Side-chain swaps in a minibinder against a dehydrogenase domain

The binder covers a helix lined with isoleucines and valines, along with several glycine-rich loops, on its target, a D-isomer specific 2-hydroxyacid dehydrogenase NAD-binding domain-containing protein from Bacillota.

Target sequence: MARHIGEANVTMRQGKWLKKEYSGTEIAGKTLGLIGFGRIANSLAVKCLALGMEVIFTDIIDIECDICPQVDFKEVLSVADYVSIHIPFGGGEPLIGKKEIDMMKDGVFIINCARGGIVDEDALVDAIESGKVKGAALDVFAVEPLQNERLLQCEKISLTPHIGAATAEAQARIGDNIVDIIKEVL

Starting binder, 63 residues: QSPLARALEVLQERIGGDPEALAEASAVVASFFDDFFNNPGADYEYLYRKLREILRAIKRKYQ

The two are predicted to dock like this:
Amino acid sequence: MARHIGEANVTMRQGKWLKKEYSGTEIAGKTLGLIGFGRIANSLAVKCLALGMEVIFTDIIDIECDICPQVDFKEVLSVADYVSIHIPFGGGEPLIGKKEIDMMKDGVFIINCARGGIVDEDALVDAIESGKVKGAALDVFAVEPLQNERLLQCEKISLTPHIGAATAEAQARIGDNIVDIIKEVL
Amino acid sequence: QSPLARALEVLQERIGGDPEALAEASAVVASFFDDFFNNPGADYEYLYRKLREILRAIKRKYQ
């Protein structure tokens, strides 16, 4: 995990354990690839550009951005030294499985900051064991509580549990907005 | 009635005539509720835009 990126994300969320094996100077000149480009990903892009990184992003919606280019999903996978995942959900099959990892650069770092199920956990551990993936930070998993023994045993994966819940009032408001979207679109 | 149950009821009303579309849209909506309810720092406007686009894609796929 890149020290500045990984530590900042974990510290901001939960104060969990961080690995201190990486130097900030190792990230200068490297490419950060963002999958999903909301407010958090944008903030990370600004910080990483200031640290001397190149930044690219992909999203299923077109996003106007003056600081870094929007590219296709496959281009993020092929050129990024660090892949950071900021998409809001992982319904169905994992977005990042063996096929996607195989398209990544040797020695890539993978950061899954938003939610479990987006990265195929067994494929990730296989890739770390083979050296394809150098390290990972995962803060949400497909199954809660965390039950994948291979993830639990893997030293190169930083793990944090999914914590926090919306209030009943917030849940009702979110529900109203989702219903409105369904009626608007369908 | 829970917010999720209400949203699923509205999906049934709007696209229940296509079981495959309903199943896919229901899974997406349920996933979005999980993201919202368990991520209090979420960028809600971004998530709402994503949900719109995904539901539009499902509509196009099954129309």

Structures and outcomes alike are computed, so each effect on binding is a plausible estimate rather than a measurement. Every step alters the reference, meaning the best design so far, and is compared with it. Residues are the binder's unless assigned to the target.

1. Q: What comes of leucine in place of Asp35 and aspartate in place of Leu51? A: Little change is expected, and the start remains the reference. Position 35 loses its salt bridge to target Arg115 and hydrogen bond to target Phe89, while Asp51 only grazes target Ile178 and Ile181, where leucine packs. The contacts do not explain this tolerance.

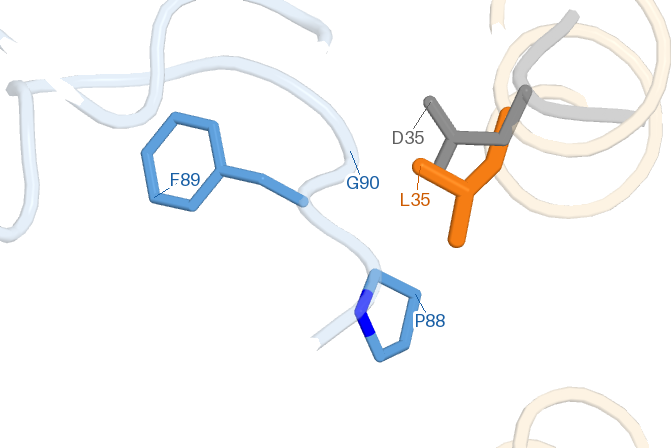
Leucine in place of Asp35 near target Pro88 and Phe89, with the old binder overlaid on the new pose (old side chain gray, new orange, target blue). Here and below, any dashes link polar atoms that lie close in one sampled model; a bond that most other predictions lack is treated as absent in the text.

2. Q: How about valine in place of Lys50 and arginine in place of Ala57? A: This pair is expected to help and becomes the reference. Valine gives up a salt bridge to target Asp59 but nestles between target Ile60 and Pro88, while Arg57 adds a hydrogen bond to that isoleucine's backbone. Either the nonpolar fit or arginine's reach could be responsible.

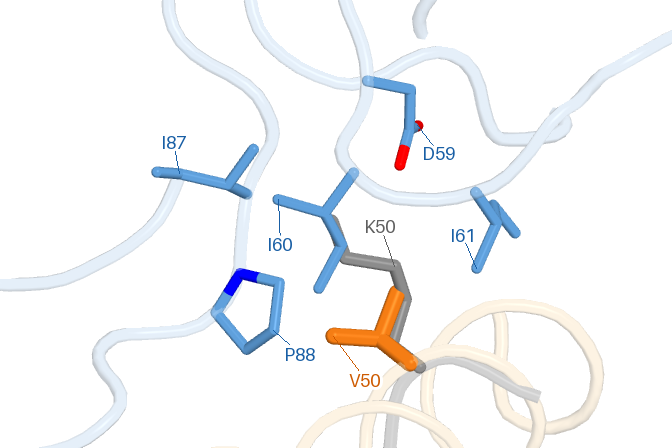
Valine in place of Lys50, beside target Asp59, Ile60 and Pro88.

3. Q: What follows from asparagine in place of Tyr46 and leucine in place of Arg52? A: The step is expected to hurt badly and is dropped. No reliable bound arrangement emerges. In the reference, Tyr46 lies against target Phe37 and Gly38 and hydrogen-bonds to target Asp59, while Arg52 pairs with target Glu184. Losing either set of contacts may matter.

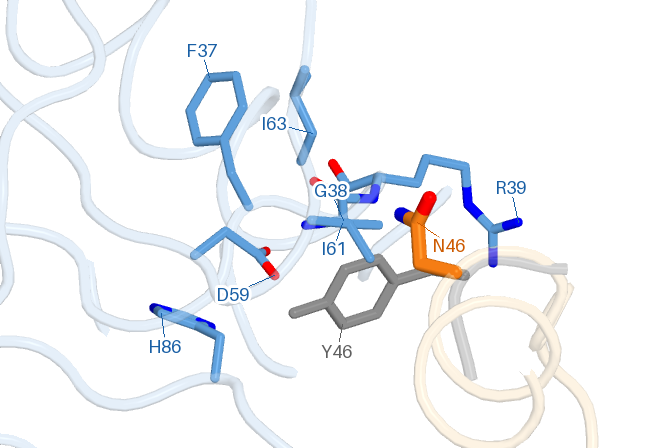
Asparagine in place of Tyr46, overlaid on the earlier pose near target Phe37, Gly38 and Asp59.

4. Q: What about valine in place of Ile15 and histidine in place of Asp43? A: Predicted binding holds level, so the reference stands. Valine still meets target Leu186, and histidine stays against target Arg39 without aspartate's hydrogen bond. A new bond from Gly41 to that arginine may compensate.

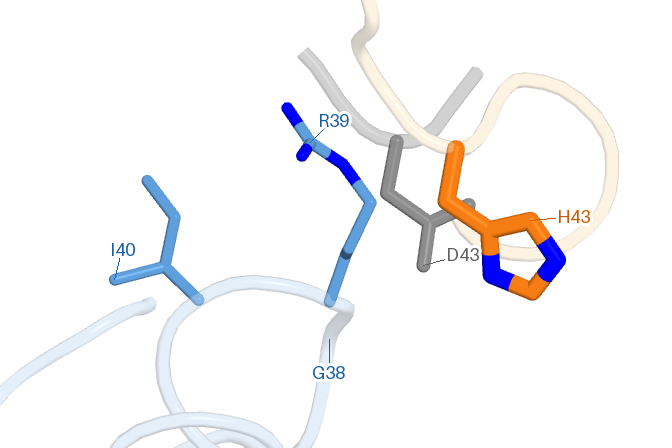
Histidine in place of Asp43, beside target Gly38, Arg39 and Ile40.

5. Q: How do alanine in place of Pro40 and tyrosine in place of Leu47 fare? A: They are expected to help greatly, and both are carried forward. Alanine, which has the amide hydrogen that proline lacks, forms a backbone hydrogen bond with target Gly164. The larger tyrosine reaches target Ile87 as well as Pro88, and Ser31 gains contacts with target Gly90 and Gly91. This step alone cannot divide the credit.

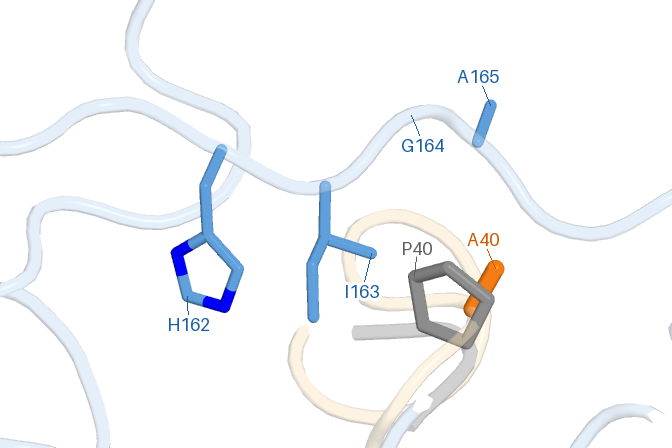
Alanine in place of Pro40, beside target Ile163 and Gly164.

6. Q: What happens with phenylalanine in place of Arg14 and methionine in place of Leu51? A: The expected effect is negligible, and neither is kept. Phenylalanine preserves packing with target Lys183 and Leu186 but loses a hydrogen bond. Methionine retains target Ile178 while releasing Ile181. The remaining packing may suffice.

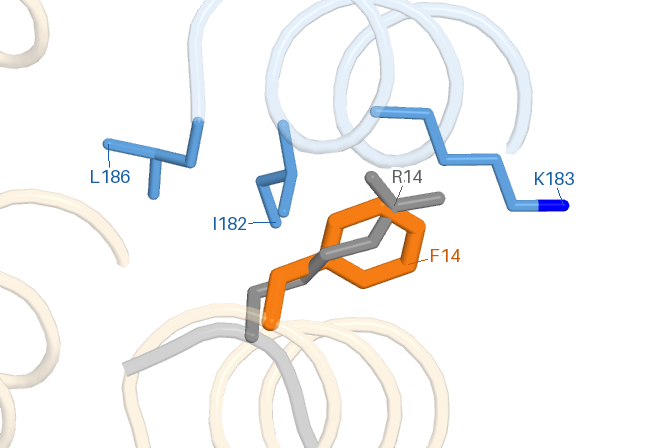
Phenylalanine in place of Arg14, beside target Lys183 and Leu186.

7. Q: And leucine in place of both Gly41 and Glu45? A: These swaps are expected to hurt severely and are discarded. Neither leucine makes lasting contact with the target, yet Ala40 loses its bond to target Gly164, and Ser31 leaves target Gly90 and Gly91. Perhaps the binder's loop needs glycine's flexibility, or position 45 prefers a polar residue.

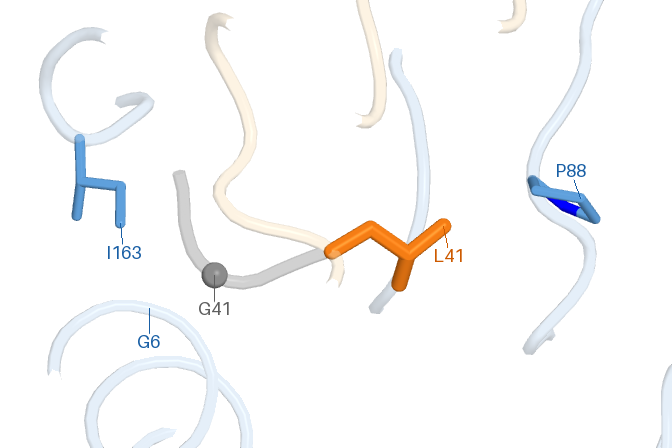
Leucine in place of Gly41, with target Gly6, Pro88 and Ile163.

8. Q: What results from valine in place of Ile15 and tryptophan in place of Arg57? A: Together they are expected to hurt greatly, leaving the reference unchanged. Valine still touches target Leu186, but the binder shifts, and position 57 moves from target Ile60 to target Ala50. Since valine is tolerated in step 4, tryptophan is the likelier cause.

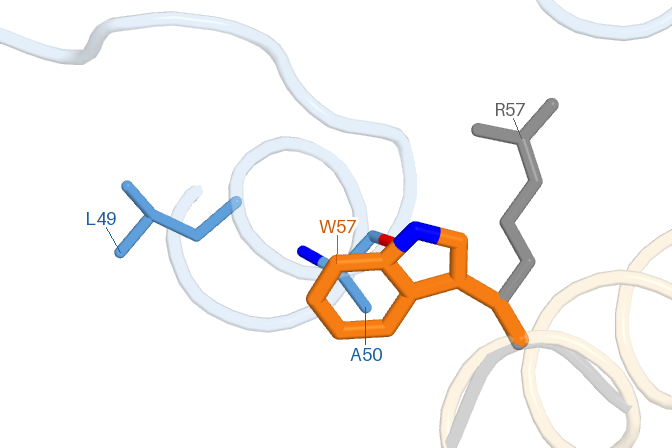
Tryptophan in place of Arg57 near target Leu49 and Ala50, with the old binder overlaid on the new pose.

9. Q: How about leucine in place of Arg6 and proline in place of Ala40? A: The prediction is about even, and the reference stays. Leucine trades a salt bridge with target Asp176 for contact with target Val179. Proline forfeits the backbone bond to target Gly164, which suggests that Tyr47 matters more in step 5, unless Leu6 masks a loss.

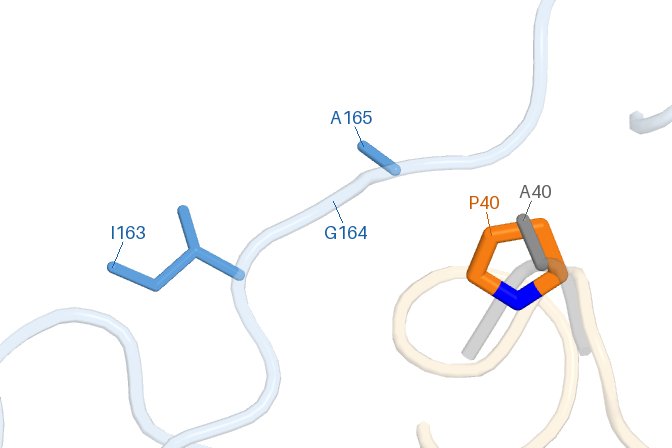
Proline in place of Ala40, beside target Ile163, Gly164 and Ala165.

10. Q: What do tryptophan in place of Ile15 and threonine in place of Phe37 do? A: They are expected neither to help nor to hurt, and are set aside. Tryptophan still rests on target Leu186. Threonine loses target Ile174 but keeps target Gln171 and the backbone bond to target Ala166, which needs no aromatic ring.

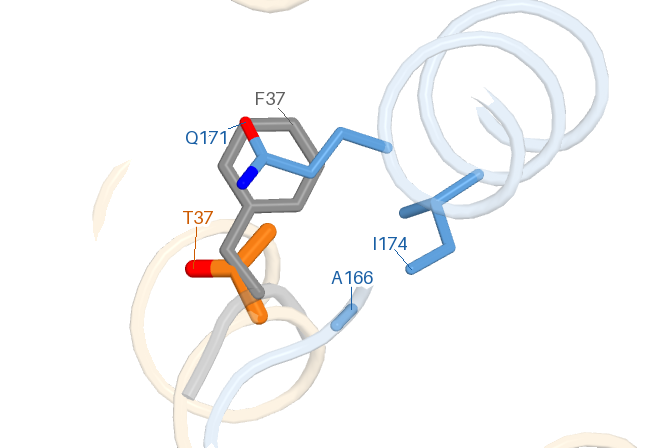
Threonine in place of Phe37, beside target Ala166, Gln171 and Ile174.

11. Q: What about glutamate in place of both Ser31 and Asp43? A: This step is expected to hurt and is not kept. Glu31 gains a salt bridge to target Arg115 but loses serine's hydrogen bonds to the backbone of target Phe89 and Gly91. Glu43 extends its contacts from target Arg39 to both neighbors. Despite the added contacts, longer side chains may fit these loops less comfortably.

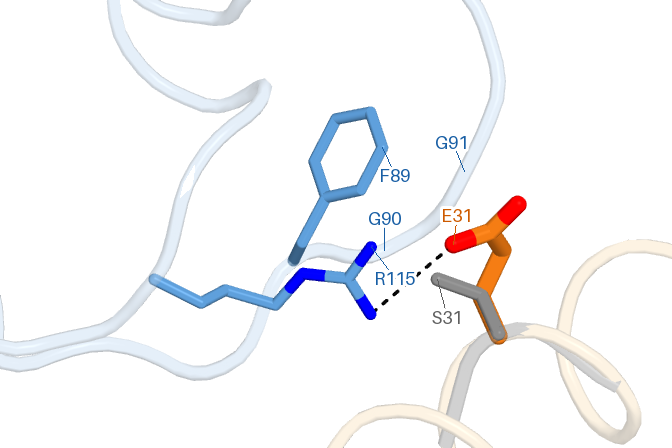
Glutamate in place of Ser31, beside target Phe89, Gly91 and Arg115.

12. Q: How do valine in place of Asn39 and tryptophan in place of Arg57 fare? A: Expected to hurt badly, they are dropped. Position 39 only brushes the target either way, while tryptophan loses arginine's hold on target Ile60 and finds no stable partner. As in step 8, suspicion falls on tryptophan, though it is never tested alone.

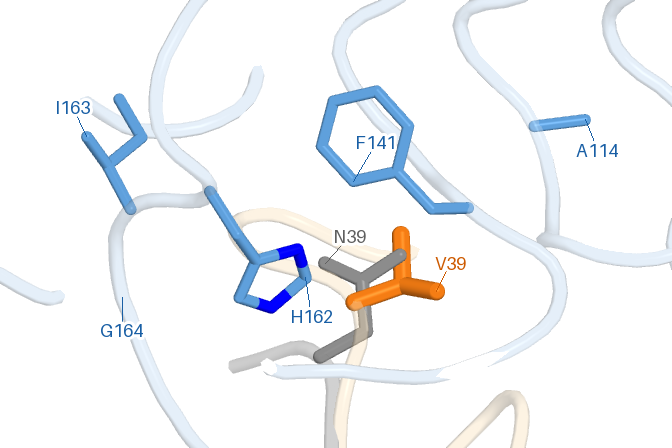
Valine in place of Asn39, near target Ala114, His162 and Ile163.

13. Q: What comes of histidine in place of Arg52 and isoleucine in place of Lys59? A: The pair is expected to hurt, so the reference holds. Packing persists, but target Glu184 loses its salt bridges to positions 52 and 56, and isoleucine cannot make lysine's hydrogen bond to target Val185. Long, positive side chains probably suit this end of the target helix.

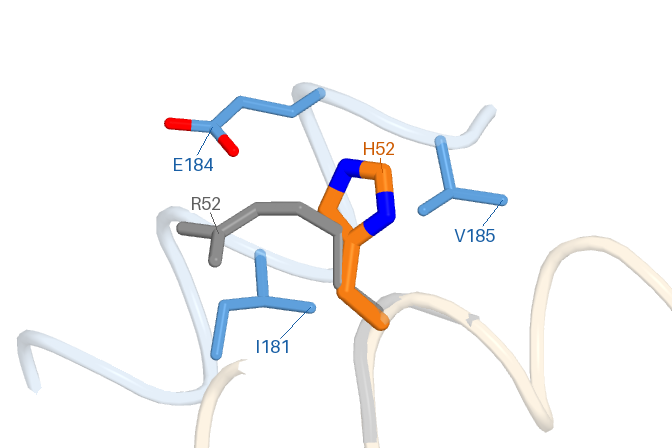
Histidine in place of Arg52, beside target Ile181, Glu184 and Val185.

14. Q: And glutamine in place of Phe37 with tyrosine in place of Asp43? A: They are expected to hurt substantially, and neither is retained. Glutamine loses target Ile174, as the tolerated threonine does in step 10. Tyr43 loses the hydrogen bond to target Arg39, while Tyr46 and Tyr47 slip off target Gly36 and Ile87, respectively. Histidine also lacks that bond in step 4, so tyrosine's bulk is a more plausible cause.

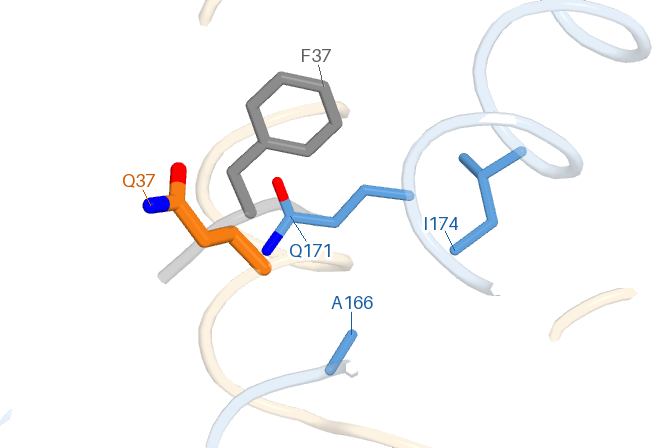
Glutamine in place of Phe37, beside target Ala166, Gln171 and Ile174.

15. Q: What happens with histidine in place of Phe37 and isoleucine in place of Val50? A: No real difference is expected, and the reference remains. Histidine exchanges contact with target Ile174 for a hydrogen bond to target Gln171. Isoleucine keeps target Pro88 and also touches target Ile60 and Ile61, without evident net benefit.

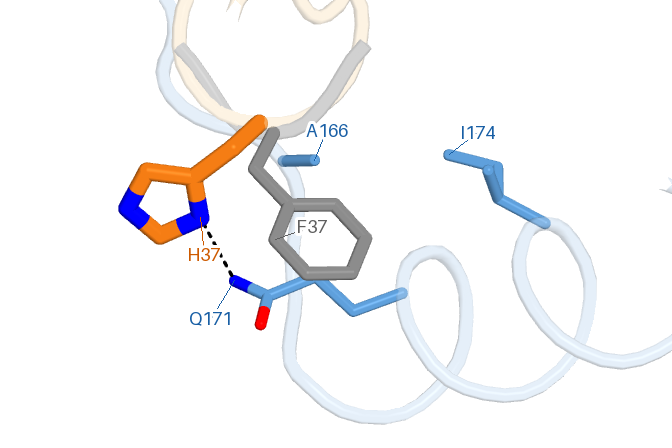
Histidine in place of Phe37, beside target Ala166, Gln171 and Ile174.

16. Q: What follows from methionine in place of Phe33 and arginine in place of Lys59? A: The swaps are expected to be neutral and are not adopted. Methionine keeps target Ile178 while losing Gly175, and arginine reproduces lysine's contacts with target Val185 and Leu186. Similar chemistry probably explains the tie.

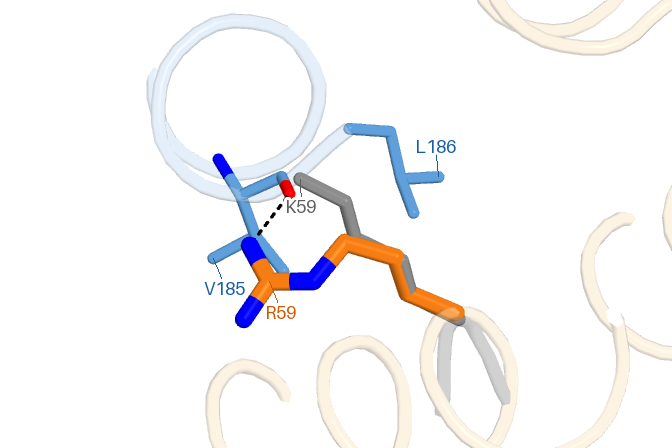
Arginine in place of Lys59, beside target Val185 and Leu186.

The best design comes from step 5 and carries Ala40, Tyr47, Val50 and Arg57. It is predicted to bind far better than the start, with a confidently modelled interface.

Final sequence: QSPLARALEVLQERIGGDPEALAEASAVVASFFDDFFNNAGADYEYYYRVLREILRRIKRKYQ

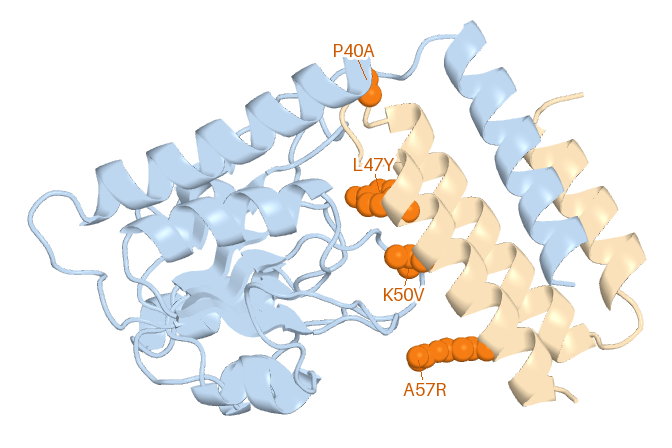
The final complex, with the target pale blue, the binder pale orange and side chains that differ from the start as orange spheres.

Along the target's loops, the predictions favor tyrosine at binder position 47 and a branched nonpolar residue at 50, both against target Pro88, plus arginine at 57 reaching the backbone of target Ile60. They also favor keeping Tyr46 by target Asp59 and the small Ser31 by target Gly90. Along the target's helix, they favor nonpolar packing around its Ile178 and Ile182, bordered by positive side chains at binder positions 52, 56 and 59 near target Glu184 and Val185. Positions 15 and 37 accept several substitutes.

Because the swaps come in pairs, individual blame is an inference. The predictions argue most consistently against tryptophan at 57, and also against asparagine at 46 with leucine at 52, leucines at 41 and 45, glutamates at 31 and 43, tyrosine at 43 with glutamine at 37, and removing the charges at 52 and 59 together.